# Fitting a nanobody to a ParA family protein

How does a nanobody grip a greasy patch with charges around its edge? This site, on a ParA family protein from Betaproteobacteria, is rich in helical leucines and isoleucines, with aspartates and arginines nearby. A binder must cover the nonpolar surface without crowding it or burying unpaired polar groups.

Target sequence: MFTITVVSTKGGVGKTTLAANLGGLLRDIGLRVLLIDADVQPSLTRYYALEHEAPHGLTQLIRSGVLSPDCISHCQLPPASYDGKLDKMPQSLGGVLHLVRSDTRDGKLQDWMSSRMALDMLMRLNMPLKHPSVTSAYDVVLIDTQGAIGHLQDAAVNAADQLLVPVSPDIVSAREFLDGLCCTKPVR

Starting nanobody: QVQLQESGGGLVQPGGSLRLSCSASGSILSFLAVGWYRQALGKQRELVANIVLQRIINYIDSVKGRFTISRDNAKNMVYLQMNSLKPEDTAVYFCNAAKLLSGAPLSYEDYWGQGTQVTVSS

A model of the two together, with the target as the first chain:
Amino acid sequence: MFTITVVSTKGGVGKTTLAANLGGLLRDIGLRVLLIDADVQPSLTRYYALEHEAPHGLTQLIRSGVLSPDCISHCQLPPASYDGKLDKMPQSLGGVLHLVRSDTRDGKLQDWMSSRMALDMLMRLNMPLKHPSVTSAYDVVLIDTQGAIGHLQDAAVNAADQLLVPVSPDIVSAREFLDGLCCTKPVR
Amino acid sequence: QVQLQESGGGLVQPGGSLRLSCSASGSILSFLAVGWYRQALGKQRELVANIVLQRIINYIDSVKGRFTISRDNAKNMVYLQMNSLKPEDTAVYFCNAAKLLSGAPLSYEDYWGQGTQVTVSS
């Protein structure tokens, strides 16, 4: 399983659209994809219609430290050939796109996290995502988080194998996308 | 316009091995995914293995532990090492590349080779 956190360095430049579209494309090529909306604004949560809406979301995941089925919604996806230019081959793999919804707009999760040890909060996405029930179910996890510094962003960054930093709000080229899979420069 | 060309197919006995090669006319680093599909007679084409985002490797369950996908970025080559071949592996094998297109919303374009026949029989 490979975890990517989408991070905005300045101005919130198409981060949610990139996360949503990348998740959809990876599902279309047959991957099992989990989206996690770790943004105060539930923009990723509202991007897809849901065929199944779980009763819980991000707050339950963070507070319990467990990614249970009760936190996992299922996205409703359109047919894979919607642009008409792609010769879409029938796929034998059952790709999926699942979502942990954002429910943090009221600030209660952030207040709860700020009252606790920073090192414990740092592990609140990493630890549940490493559980075998998750790593066996998903090929890719995409975490969308806002650019604001805080415990929730720190947890999202710590969970990532790779950071994705969009540099343009309107256009992602194939080269920029692949180059944008770089993390921050290593300290060495 | 990327051209893909497969090689390394043939006739092999059950339990045997083959190595498929796919040559790309351009850089494979620019692709969202590269991989192998197969189509048996009278069946739909199915994914066998791919490399996504240059690092995520996936296999269908029926080939796990027997097949290994790899790539050589400097040579623009993709490989499929097929070990412990079974009669059910008999198919035409196609190299595939998904090139990410610039723009919003994100989309991709598929490129396909012509295919190479793999036949596993006694």

Structures and outcomes alike are computational, so prediction, not experiment, decides each comparison. Every candidate is built on and compared with the reference, the best design so far. Numbering runs sequentially along each chain and follows no antibody scheme.

## 1. S102P+P105S

Does S102P+P105S disrupt predicted association with the target? In the binder's CDR3, Ser102 rests against target Ser173, and Pro105 grazes target Asn21.

Yes, predicted association weakens, and no reliable pose emerges. Proline restricts the backbone, so adding one and removing another may reshape the loop.

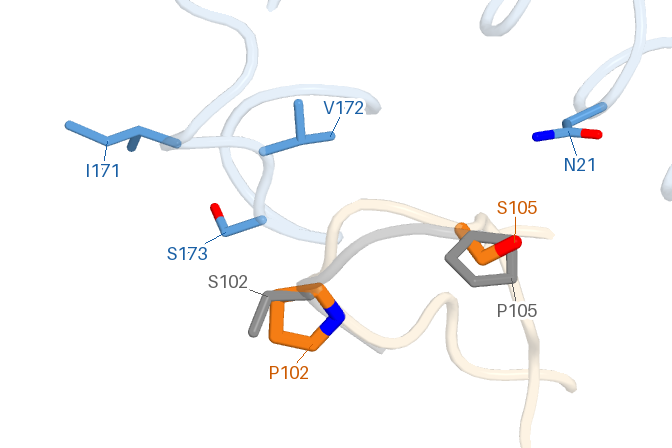
S102P+P105S near target Asn21 and Ser173, with old side chains gray, new ones orange and target residues blue. Throughout, dashed lines are the polar contacts of just the one model drawn; the text counts only contacts that most of the models share.

## 2. G103A

Does G103A cost any modelled binding? Gly103, in CDR3, forms a backbone-to-backbone hydrogen bond with target Val172.

Yes, predicted binding falls sharply, leaving the pose uncertain. Even a methyl group may crowd this close approach, or the loop may need backbone angles that favor glycine.

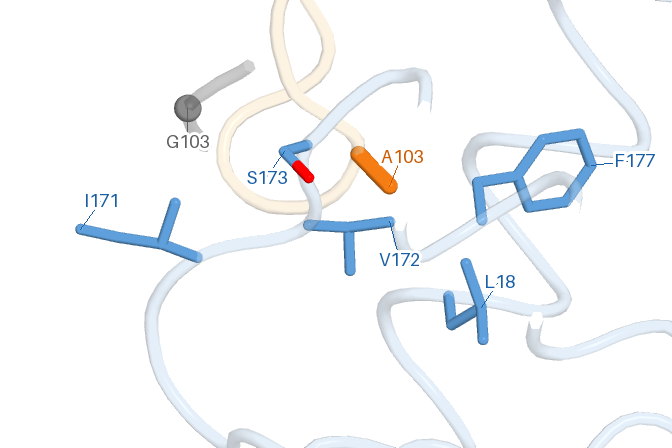
G103A laid onto the reference pose, near target Val172, Ser173 and Phe177.

## 3. S30W+A33W

Is S30W+A33W predicted to bind better or worse than the reference? In CDR1, Ser30 brushes target Leu178 and Ala33 brushes target Ile29.

Worse, by prediction, with no dependable pose. Tryptophan offers plenty of nonpolar surface, but one or both rings may be too large for the space.

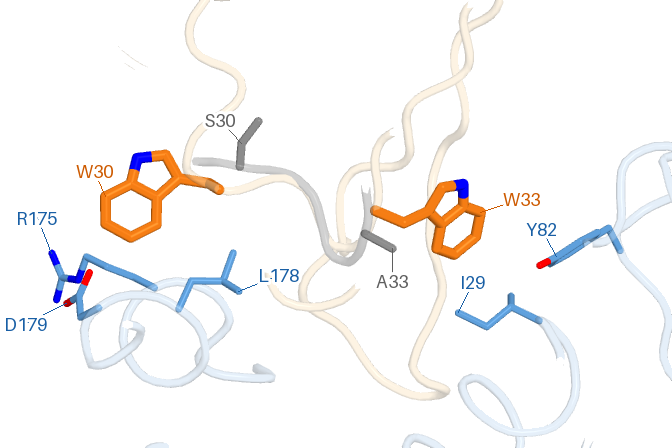
S30W+A33W near target Ile29, Leu178 and Asp179.

## 4. A104S

Is computed association disrupted by A104S? Ala104, in CDR3, has no lasting contact with the target.

No, predicted association is essentially unaffected, and the reference stays. Serine finds no steady partner either, which probably explains the tolerance. Elsewhere, binder Leu32 gains target Leu26 and binder Tyr108 gains target Asp28, while binder Ser102 leaves target Ser173.

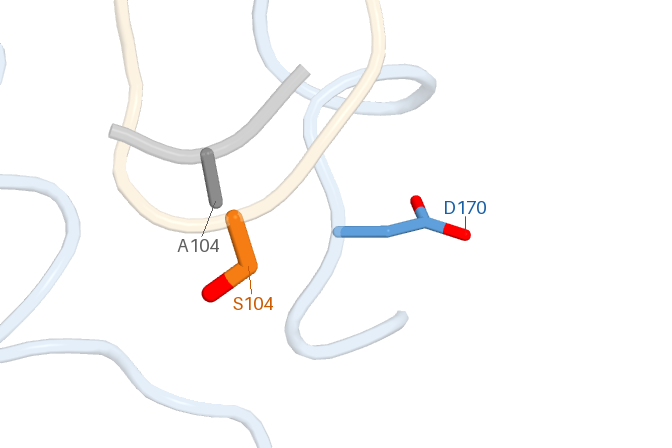
A104S near target Asp170.

## 5. A104S+P105G

Is there a predicted binding cost to A104S+P105G? Binder Ala104 lacks a steady partner, and Pro105 lightly touches target Asn21.

Yes, modelled binding drops and the pose is unresolved. Since A104S alone is neutral, suspicion falls on P105G. Proline may help by stiffening CDR3, which flexible glycine cannot do.

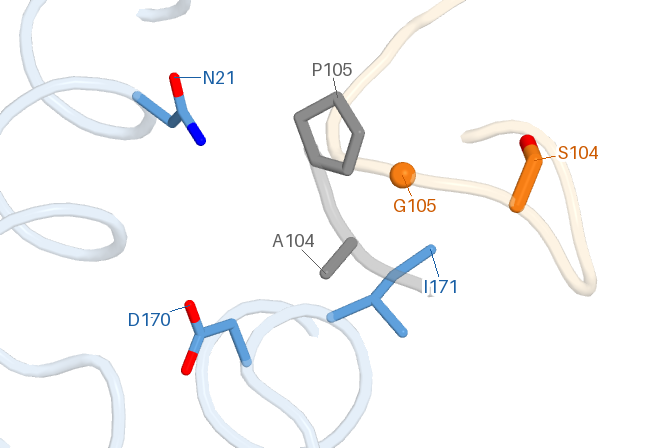
A104S+P105G near target Asn21, Asp170 and Ile171.

## 6. F31L+R55Y+G103Y+S107Y

Is F31L+R55Y+G103Y+S107Y predicted to bind better or worse? Phe31 (CDR1) grazes target Leu178, while Arg55 (CDR2) lies against target Phe2 and hydrogen-bonds to target Gln162. In CDR3, Gly103 bonds to the backbone of target Val172, and Ser107 skims target Leu25 and Asp83.

Worse; expected binding declines, and no pose is trustworthy. G103Y is a plausible cause, given the result with alanine, but the four effects cannot be separated.

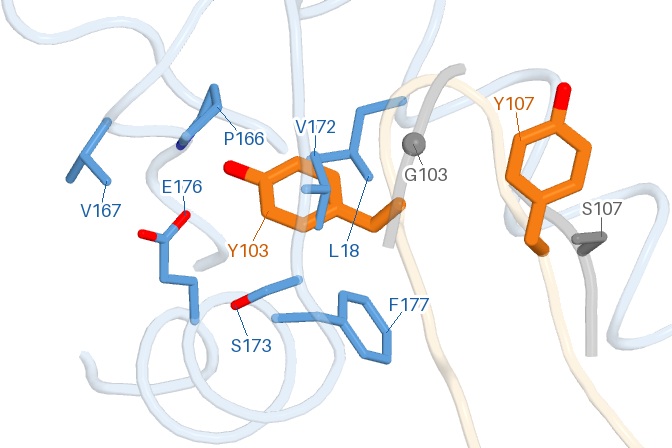
G103Y and S107Y laid onto the reference pose, near target Leu18, Val172 and Phe177.

## 7. L53N

Does L53N disturb the modelled association? Leu53, in CDR2, nestles against target Leu26, Phe177 and Leu181.

Yes, computed association weakens, without a convincing pose. Asparagine is close to leucine in size, so polarity is the likely problem: these greasy side chains offer its amide no hydrogen bonds.

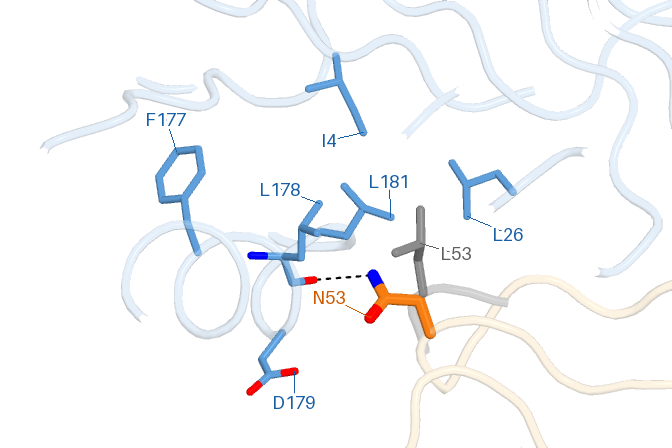
L53N near target Leu26, Phe177 and Leu181.

## 8. A33I+Q54A+L101F+P105Y

Does A33I+Q54A+L101F+P105Y give up any computed binding? Binder Ala33, Gln54 (CDR2) and Pro105 make glancing contact with target Ile29, Leu178 and Asn21, respectively. Leu101 (CDR3) has no steady partner.

Yes, a great deal of predicted binding is lost, and the pose is undetermined. Added bulk at three positions or the missing proline could be responsible; the original light contacts do not say which.

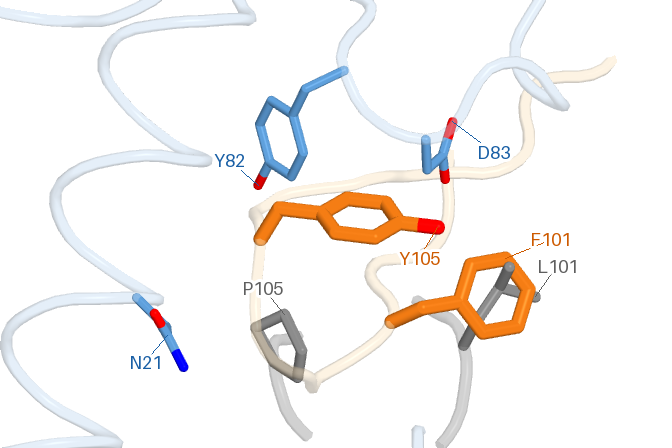
L101F and P105Y laid onto the reference pose, near target Asn21, Tyr82 and Asp83.

## 9. N58K

Is N58K expected to be a better or worse binder than the reference? Asn58, in CDR2, only just reaches target Leu31 and Asp139.

Better; predicted binding improves, and this candidate becomes the reference. Lys58 forms a salt bridge with target Asp139, lies against target Leu31 and hydrogen-bonds to the backbone of target Gly30. Its reach and charge apparently outweigh repulsion from nearby target Arg32. Among other shifts, binder Leu106 moves from target Leu25 to Leu18.

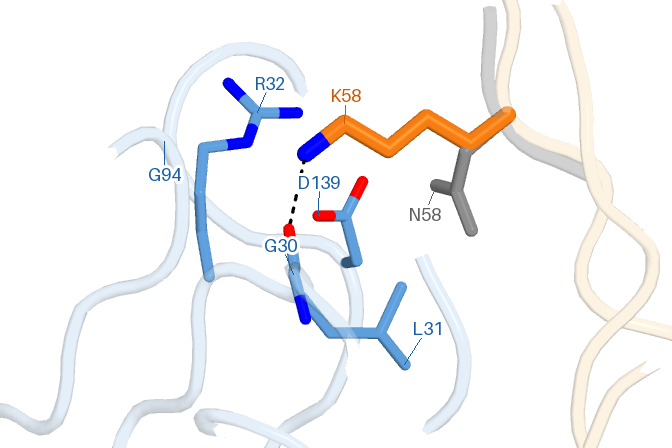
N58K near target Gly30, Leu31, Arg32 and Asp139.

## 10. E109R

Does E109R disrupt the predicted association? Glu109, in CDR3, brushes target Lys85.

No, modelled association is about the same, so the reference stands. Arg109 brushes target Asp83 instead. Either charge finds an opposite one, probably too loosely to matter.

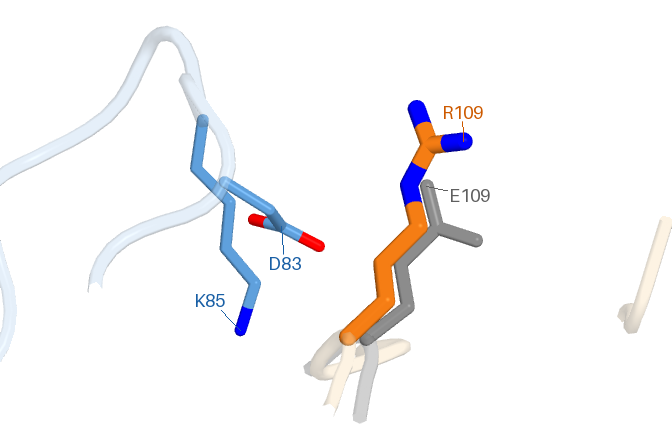
E109R near target Asp83 and Lys85.

## 11. F31S+L53D

Does F31S+L53D carry a cost in modelled binding? Binder Phe31 skims target Leu178, and Leu53 presses against target Leu26.

Yes, a large one in prediction, and no reliable pose remains. Burying aspartate among nonpolar groups is expensive, consistent with the asparagine result, though losing the Phe31 ring may contribute.

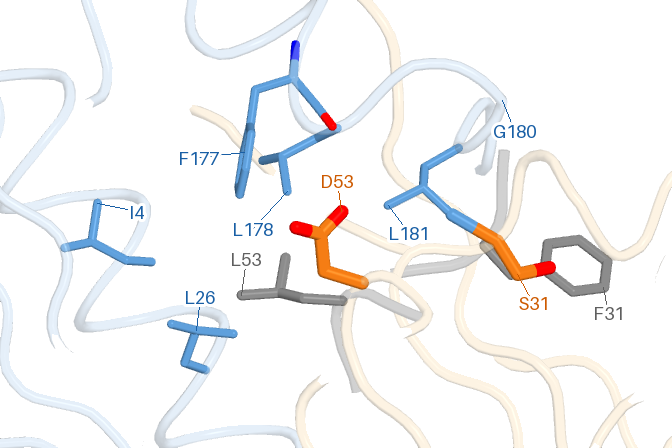
F31S+L53D near target Leu26, Phe177, Leu178 and Leu181.

## 12. S30N+I56R+G103L+Y108F

Is S30N+I56R+G103L+Y108F expected to bind better or worse? Binder Ser30 grazes target Leu178, and Ile56 (CDR2) sits against target Phe2 and Val140. Gly103 now shares a backbone hydrogen bond with target Ile171, while Tyr108 (CDR3) covers target Leu25 and Ile29.

Much worse, by prediction, with an uncertain pose. Replacing Gly103 and putting a charge on the nonpolar contact at binder position 56 are both plausible causes, but neither is isolated.

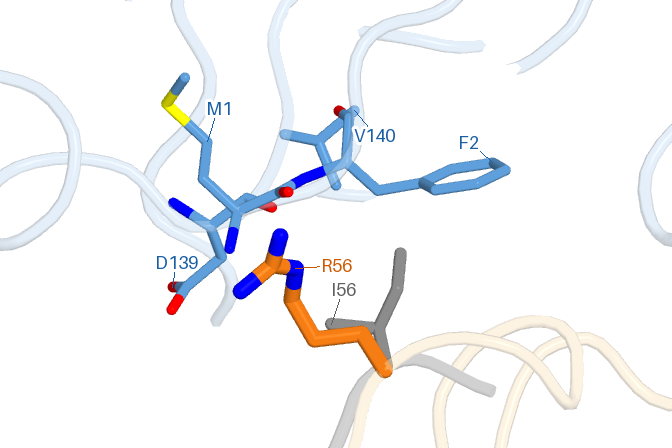
I56R laid onto the reference pose, near target Phe2, Asp139 and Val140.

## 13. L32V+Q54H

Does L32V+Q54H interfere with computed association? Leu32, in CDR1, contacts target Leu25 and Ile29, and binder Gln54 rests on target Cys182.

Yes, predicted association is severely weakened, and the pose shifts. Val32 keeps only target Leu25, and His54 lands on target Leu178. Binder Tyr37 gains contacts, but Leu53 loses target Leu26 and Lys58 loses its bond to target Gly30. The shorter valine or the rigid histidine ring may unseat the binder.

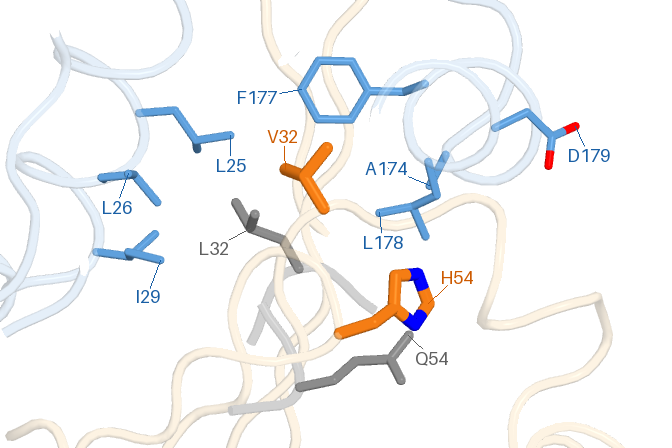
L32V+Q54H near target Leu25, Ile29 and Leu178.

## 14. S30N+L101V

Is any modelled binding sacrificed with S30N+L101V? Binder Ser30 lightly touches target Leu178, and Leu101 has no persistent contact.

No, predicted binding increases, making this the reference. Asn30 hydrogen-bonds to target Asp179, and Val101 grazes target Ile171. Binder Gln54 and Arg55 gain target Leu181, while several contacts lapse, including the bond from Lys58 to target Gly30. Asparagine's reach toward the acid is a plausible explanation, though the valine may share the credit.

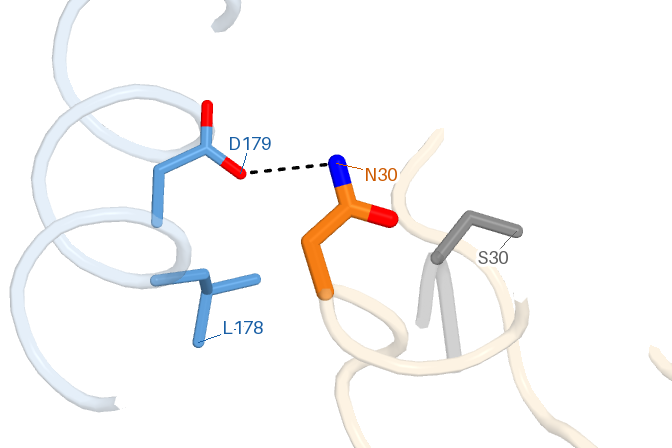
S30N near target Leu178 and Asp179.

## 15. L29S+A98K+A104S+E109R

Is L29S+A98K+A104S+E109R predicted to bind better or worse than the reference? Leu29, in CDR1, rests against target Cys182. Ala98, Ala104 and Glu109, all in CDR3, have no steady contacts.

Better; expected binding rises, and the candidate becomes the reference. Lys98 lies against target Ile29, presumably using its hydrocarbon stem, and binder Val52 also gains that residue. Ser29 only skims target Cys182, Ser104 and Arg109 remain unengaged, and binder Gln54 loses its hydrogen bonds to the target backbone. A104S and E109R were each neutral earlier, which hints at L29S or A98K without isolating either.

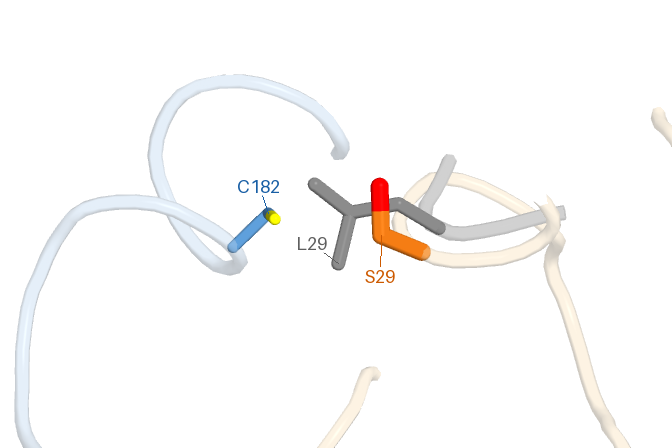
L29S near target Cys182.

## The resulting design

Which design is best overall? Candidate 15, which carries L29S+S30N+N58K+A98K+L101V+A104S+E109R. Its modelled interface is confident, and it is predicted to bind far better than the starting nanobody.

Final nanobody: QVQLQESGGGLVQPGGSLRLSCSASGSISNFLAVGWYRQALGKQRELVANIVLQRIIKYIDSVKGRFTISRDNAKNMVYLQMNSLKPEDTAVYFCNAKKLVSGSPLSYRDYWGQGTQVTVSS

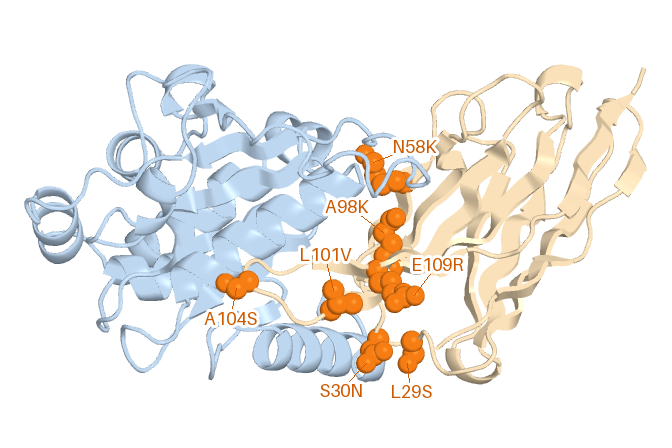
The final complex, with the target pale blue, the binder pale orange and side chains that differ from the start as orange spheres.

## What does this target want from a binder?

The predictions favor a nonpolar center. Binder Leu53 covers target Leu26 and Leu181, Ile56 meets target Phe2 and Leu31, and Leu100 lies on target Ile171, Ala174 and Leu178. Binder Leu32, Val52, Lys98 and Tyr108 gather around target Ile29, while Leu106 reaches target Asn21 and Ile171.

At the edges, they favor polar side chains that reach the target's acids. Binder Lys58 paired with target Asp139 is the one improvement traced to a single replacement. Binder Asn30 bonded to target Asp179 is supported only in combination.

They also favor keeping CDR3's Gly103 and Pro105, probably for fit and loop shape, while binder positions 104 and 109 tolerate the individual replacements tried. Avoid a polar or charged residue at binder position 53 and any side chain at 103. On weaker evidence, avoid pairing tryptophans at 30 and 33, or combining L32V with Q54H.